# Designing a minibinder for a Paenibacillus YhcH/YjgK/YiaL family protein

How does a small helical protein cover a surface that mixes aromatic rings, polar groups and charged loops? Burying the rings is generally favorable, but polar groups stripped of water need new partners. That is the problem posed by this site on a YhcH/YjgK/YiaL family protein from Paenibacillus.

Target sequence: MIRDALQNFKQYTGFHPRLEQAAQFIANENWKTLEPGKYEIDGDNIFAIVQHYETKPREQGFWEAHERYMDIQFVAEGEENFGYAPIGQAVVTRPYDSDSDYAIFDATGDFFLLKEGHFILAAPQDVHMPGMAIHTPQPVKKIVIKVKV

Starting 69-residue binder: GKIMTNEELIEEAKRIVEENEDEFDEELGEEALKRLKNVIKKAAKYGGDSSIIVELMDIRDAFKESLAQ

Co-folded model of the target and the binder:
Amino acid sequence: MIRDALQNFKQYTGFHPRLEQAAQFIANENWKTLEPGKYEIDGDNIFAIVQHYETKPREQGFWEAHERYMDIQFVAEGEENFGYAPIGQAVVTRPYDSDSDYAIFDATGDFFLLKEGHFILAAPQDVHMPGMAIHTPQPVKKIVIKVKV
Amino acid sequence: GKIMTNEELIEEAKRIVEENEDEFDEELGEEALKRLKNVIKKAAKYGGDSSIIVELMDIRDAFKESLAQ
């Protein structure tokens, strides 16, 4: 998992060819005003999901990982706790589902603050629990860029 | 673009199950299962959160299990 300032995102585009187009989308800042929905950047290879939600107590969260896509997650407004565990330290409770690109886990992980001006990149080996409340439920405007591996 | 909400996706899945919950015809049951899988694919592409994805997977799996009886 990578956690850094959004302004540094271009330093990581060497990990995969498709990250360059994701970096261009982030740098354009058009995402700050998008309504909730899906926005294609390169068809099914790269797309953005814009979400508005309230953060949840940790007991309502799910430890998840994806096989077909990397996640680039950042907030336009608000903040959340973002859980992380290496996949080798997690126990599969729901096998990989090809319809959703989800597998579900039981894990003991570490939680990191995700706030404006920062991103998280979660690769397939990065088990994560997004959208957790810091104290009480609060509104968040979330951007998730899906990048096909 | 404008897409179905998470609530609308859950309601669609529940409606598919309700319309087919007493169905014993294997072909009609498999068609309903295919429709449920497509709801999950839409949810994953259009911003379903983890709880919505898990709920949809549970609805699909329960329906699939009912067809095996």
């Amino acid at each position: 998992m990578i956690r850094d300032a959004l302004q540094n995102f271009k330093q990581y585009t060497g990990f995969h060819p498709r990250l360059e187009q994701a970096a261009q989308f982030i740098a354009n800042e058009n995402w700050k005003t998008l309504e909730p929905g899906k926005y294609e950047i390169d068809g099914d290879n790269i797309f953005a999901i814009v979400q508005h939600y309230e953060t949840k107590p940790r007991e309502q969260g799910f430890w998840e990982a994806h096989e077909r896509y990397m996640d680039i997650q950042f907030v336009a407004e608000g903040e959340e706790n973002f859980g992380y565990a290496p996949i080798g330290q997690a126990v599969v409770t729901r096998p990989y589902d090809s319809d959703s690109d989800y597998a579900i886990f039981d894990a003991t992980g570490d939680f990191f603050l995700l706030k404006e001006g920062h991103f998280i990149l979660a690769a397939p080996q990065d088990v994560h629990m997004p959208g957790m409340a810091i104290h009480t439920p609060q509104p968040v405007k979330k951007i998730v860029i899906k990048v096909k591996v | 673009g404008k897409i179905m909400t998470n609530e609308e996706l859950i309601e669609e899945a529940k409606r598919i199950v309700e319309e087919n919950e007493d169905e014993f015809d294997e072909e009609l049951g498999e068609e309903a299962l295919k429709r449920l899988k497509n709801v999950i694919k839409k949810a994953a592409k259009y911003g379903g959160d983890s709880s919505i994805i898990v709920e949809l997977m549970d609805i699909r799996d329960a329906f699939k299990e009912s067809l095996a009886q």

All structures and binding outcomes here are computed predictions, not laboratory measurements. The binder meets the target through its N-terminal loop, helices 2 and 3, and the turn between them. Each variant is built on and compared with the parent sequence, the best design so far.

## The N-terminal loop and the helical face

G1N is predicted to be neutral, so the parent sequence stays. Glycine makes a backbone hydrogen bond with target K38, whereas asparagine finds no lasting partner, which suggests that this bond contributes little.

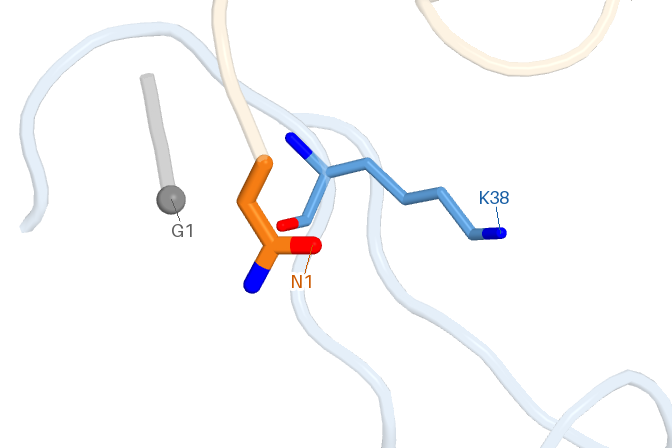
G1N beside target K38, with the old residue gray, the new one orange and the target blue. Each close-up shows one of several predicted models, with close polar atoms joined by dashes; only those that persist from model to model count as bonds in the text.

With I3A/G47N/M57Y, predicted affinity is higher, and this becomes the parent sequence. Binder position 3 trades packing on target G37 for a backbone hydrogen bond with P36. Binder N47 keeps the backbone bond to target Q51, and neighboring G48 adds one. In helix 3, tyrosine retains methionine's contact with target D97 while also packing against and hydrogen bonding to S100. No single mutation can take the credit.

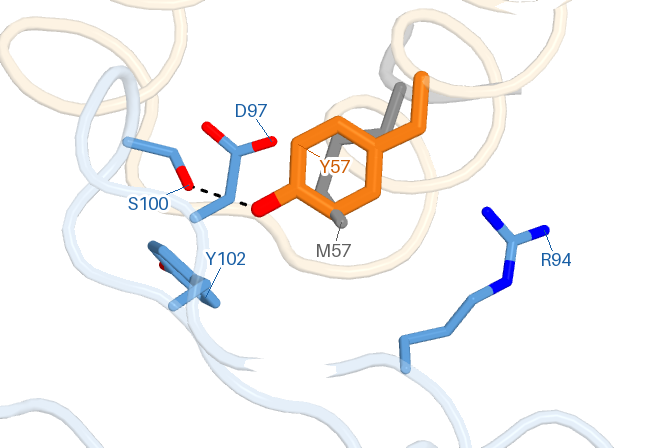
M57Y among target R94, D97, S100 and Y102.

A3H/A44L/R60D comes out far behind in the prediction. The binder can no longer be placed reliably. In the parent sequence, A44 rests on target S100 and R60 pairs with target D97 and D99, so crowding and charge repulsion are both plausible causes.

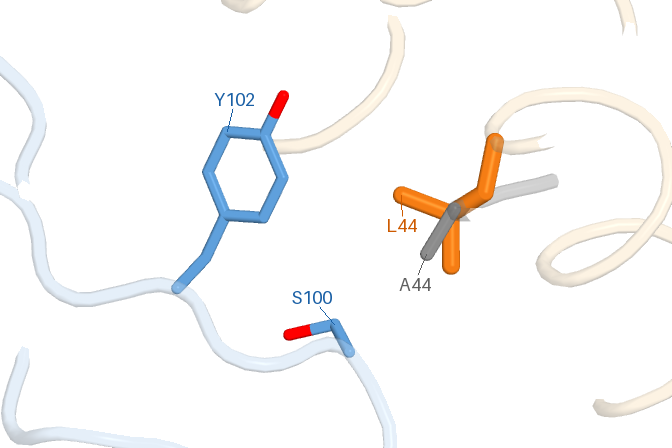
A44L beside target S100 and Y102.

K2A is predicted to be strongly deleterious. The lysine only grazes target P36 and G37, and alanine still brushes P36, but binder A3 loses its backbone bond to that proline. Lysine may help position the loop, although such light contacts hardly explain so large an effect.

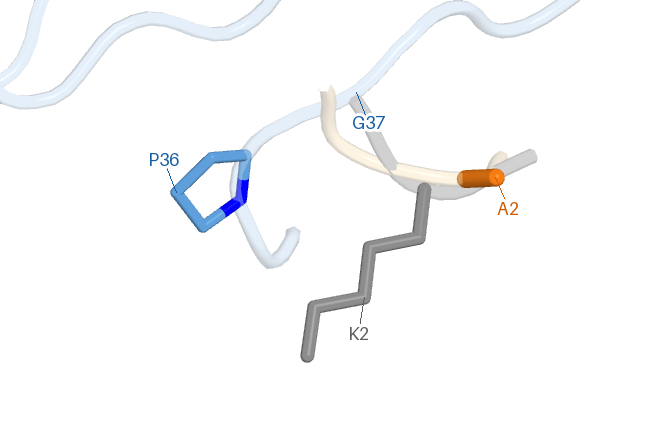
K2A next to target P36 and G37.

For A3V/Y46K/I53A, predicted affinity is far lower. No dependable binding mode emerges. Binder Y46 normally lies against target K38, and binder I53 against target S100 and Y102. Putting lysine near lysine while trimming a hydrophobic contact could be costly, but the effects cannot be separated.

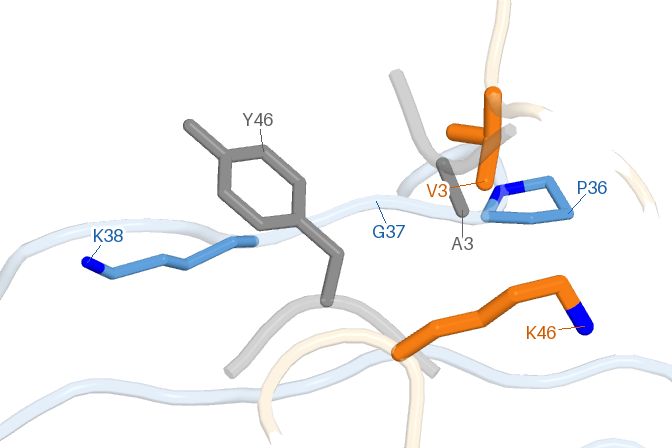
Y46K and A3V with target P36, G37 and K38.

## The turn and helix 3

The modelled interface deteriorates with N47M. At this end of helix 2, either residue bonds to target Q51 through its backbone, and binder Y57 even gains a hydrogen bond to the backbone of target Y102. The contacts leave the decline unexplained.

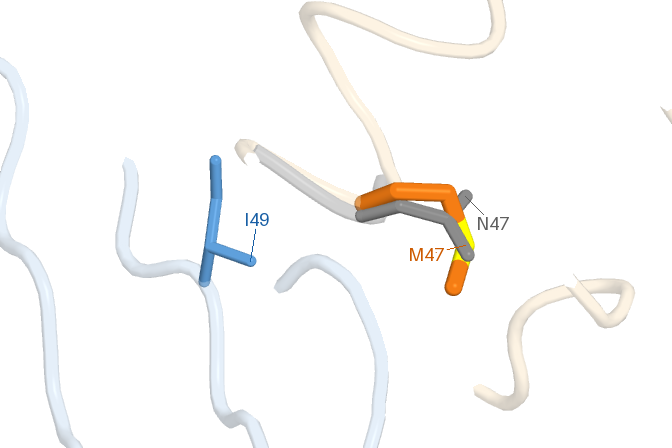
N47M near target I49.

I53Q/Y57R/R60E is predicted to be very harmful. The binder's placement becomes uncertain. These mutations replace side chains that pack around target S100 with more polar ones and reverse the charge facing target D97 and D99, and any of them could contribute.

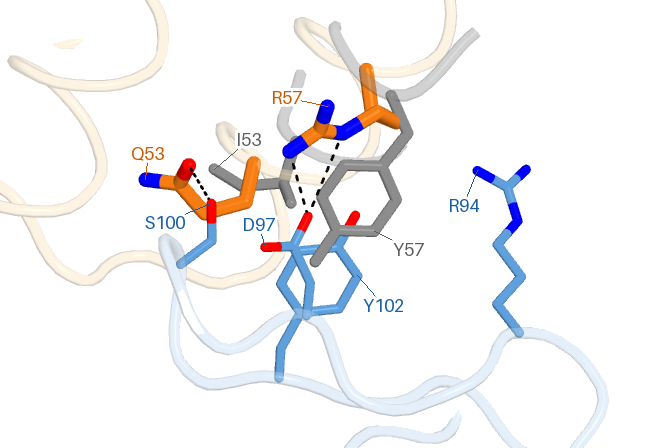
Y57R and I53Q with target R94, D97, S100 and Y102.

S50E comes out behind in the prediction. Serine, at the start of helix 3, sits against target F62 and Y102 and hydrogen bonds to E64. Glutamate keeps the aromatic contacts but replaces that bond with a close approach of negative charges, the likely penalty. Binder I53 also loses touch with target S100.

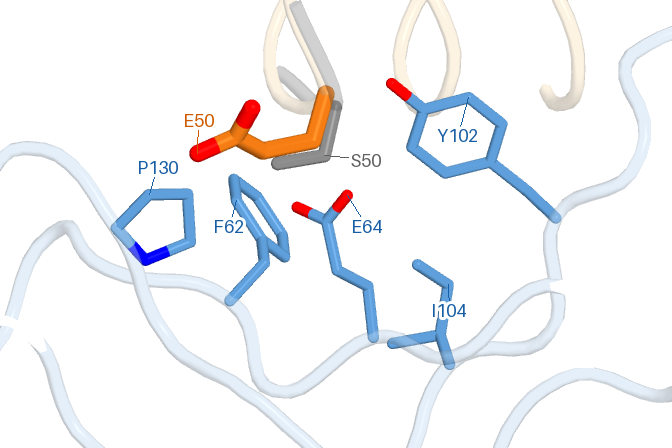
S50E among target F62, E64, Y102, I104 and P130.

With R60E alone, predicted affinity is much lower. Arginine's salt bridges to target D97 and D99 disappear, glutamate makes no stable contact, and the binder docks differently. This acidic loop probably needs a positive partner on helix 3.

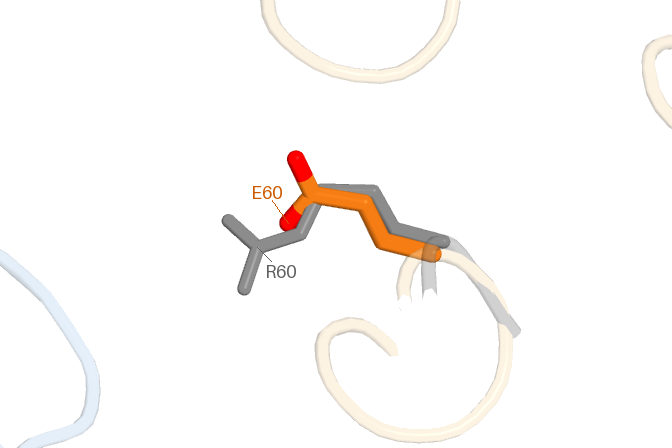
R60E, with the old binder laid onto the new pose and no target residue close enough to draw.

With Y57W, the modelled interface improves, and the mutation joins the parent sequence. Tyrosine reaches target D97 and S100. Tryptophan hydrogen bonds to both and packs against target R94, D97, Y102 and I104. Its broader ring appears to fill the space between loop and strands better, even though binder I53 loses its contact with target S100.

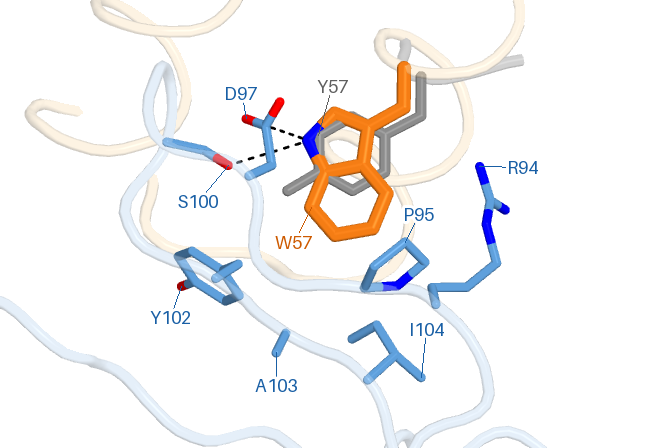
Y57W surrounded by target R94, P95, D97, S100, Y102, A103 and I104.

## Helix 2 and its neighbors

G1S/K45M/N47S is predicted to be deleterious. Both serines preserve the existing backbone bonds. Methionine packs on target K38 but gives up lysine's salt bridge to target D44 and its contact with F47, while binder G48 loses its bond to target Q51. These losses may outweigh the gains, which include a salt bridge from binder D49 to target K56.

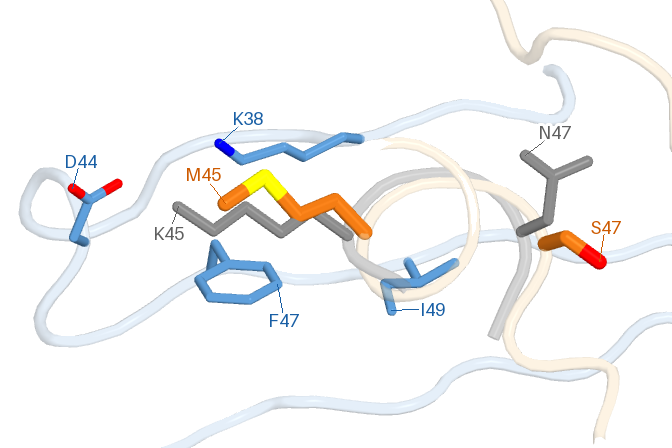
K45M and N47S with target K38, D44, F47 and I49.

G1Q/K41H/I53Y falls far behind in the prediction. Locally, little looks amiss: glutamine keeps the backbone bond to target K38, histidine adds a bond to the backbone of target D99, and tyrosine touches target S100 as well as Y102. However, binder A3 loses its backbone bond to target P36, and binder N47 and G48 lose theirs to target Q51, suggesting that the binder sits less snugly.

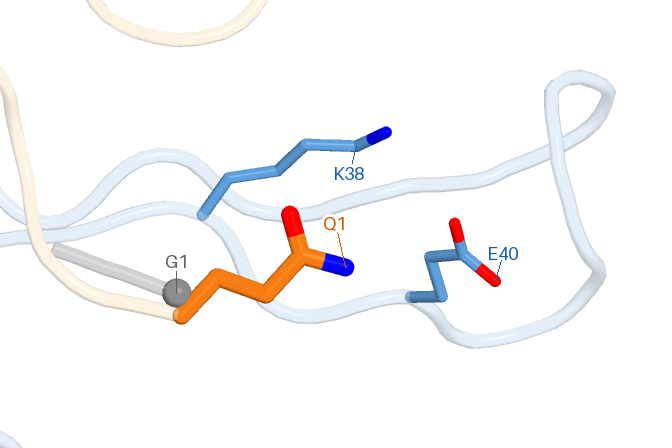
G1Q beside target K38 and E40.

Predicted affinity drops sharply with K37D. The binder's lysine lies against target D99, and with aspartate there is no trustworthy docking. As at binder position 60, repulsion from the acidic loop is the natural inference.

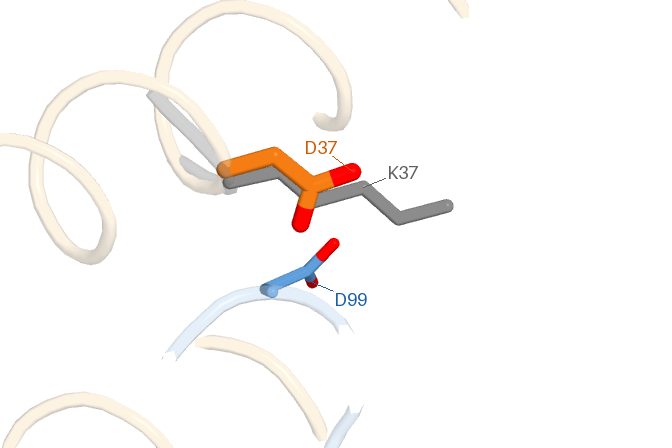
K37D near target D99, with the variant laid onto the earlier design's pose.

Under A3L/K41P/R60Q, the modelled interface deteriorates severely. Leucine packs on target P36 and G37 in place of alanine's backbone bond. Proline still touches target D99 but may distort helix 2, where binder K37 loses its own contact with that aspartate. Glutamine forfeits arginine's salt bridges, and binder W57 loses its bond to target S100. The cost may well be shared.

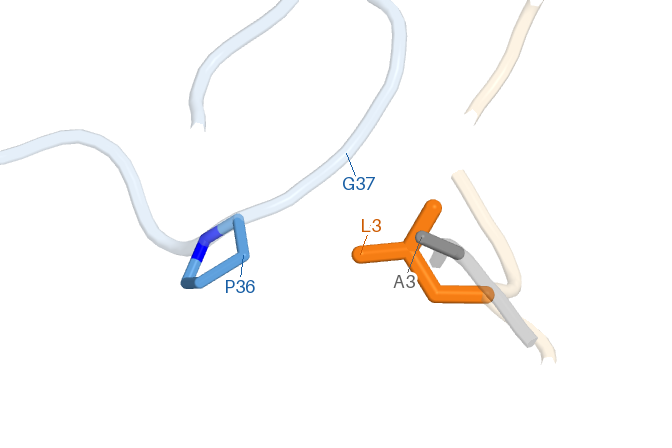
A3L beside target P36 and G37.

A44E is predicted to be highly harmful. The binder's alanine fits against target S100, whereas glutamate finds no steady partner and the binder shifts to another pose. A longer, negative side chain probably suits neither the available space nor the nearby acids. Limited space would also fit the earlier variant containing A44L.

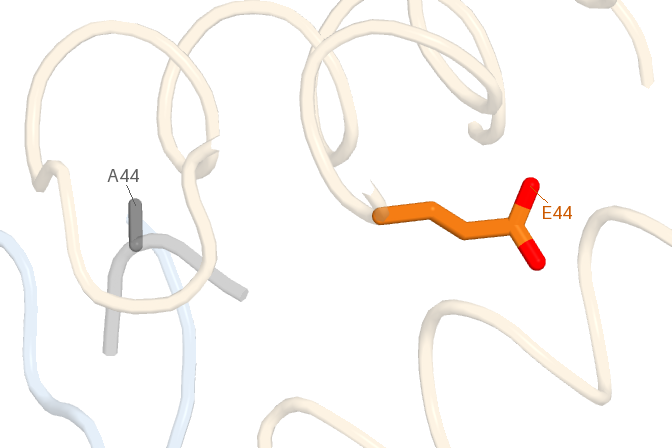
A44E, with the old binder superimposed on the new pose and no target residue near enough to show.

A3K/I53L/V54I is predicted to be harmless but no improvement, so it is not carried forward. Leucine keeps the contact with target Y102 and adds S100, while isoleucine, like valine, covers target F62 and I104. Lysine packs on target P36 as the backbone bonds of binder positions 1 and 3 disappear. Conservative hydrophobic swaps seem tolerated, although opposing effects could cancel.

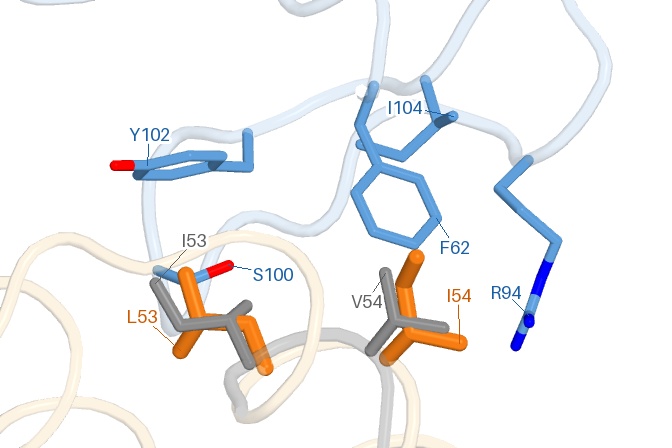
V54I and I53L with target F62, R94, S100, Y102 and I104.

## The whole interface

The best design carries I3A/G47N/M57W. It comes out far ahead of the start in the prediction, and its interface is modelled with confidence.

Final sequence: GKAMTNEELIEEAKRIVEENEDEFDEELGEEALKRLKNVIKKAAKYNGDSSIIVELWDIRDAFKESLAQ

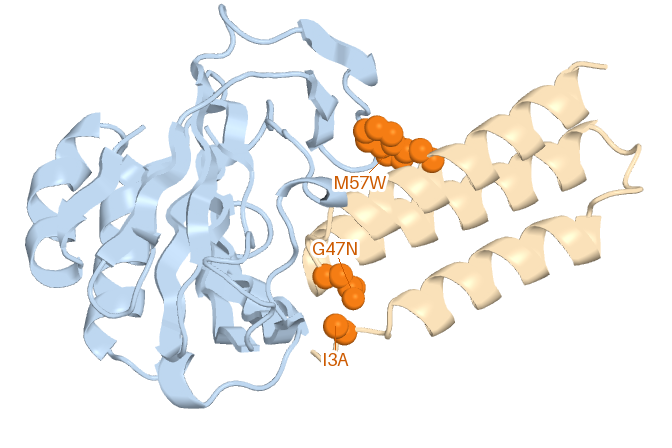
The final complex, with the target pale blue, the binder pale orange and side chains that differ from the start as orange spheres.

The predictions favor a large aromatic residue at binder position 57, where tryptophan spans the target's acidic loop and the Y102 and I104 surface. They also favor positive side chains at binder positions 37 and 60, facing that loop, and small ones at positions 44 and 50, with the serine at 50 bonding to target E64. Binder K2 and N47 are worth keeping, though the reasons are unclear.

Combined mutations give weaker support for aliphatic residues at binder positions 53 and 54, lysine at 45 opposite target D44, and a turn whose backbone can bond to target Q51. Above all, the predictions argue against placing acidic side chains opposite target E64, D97 or D99.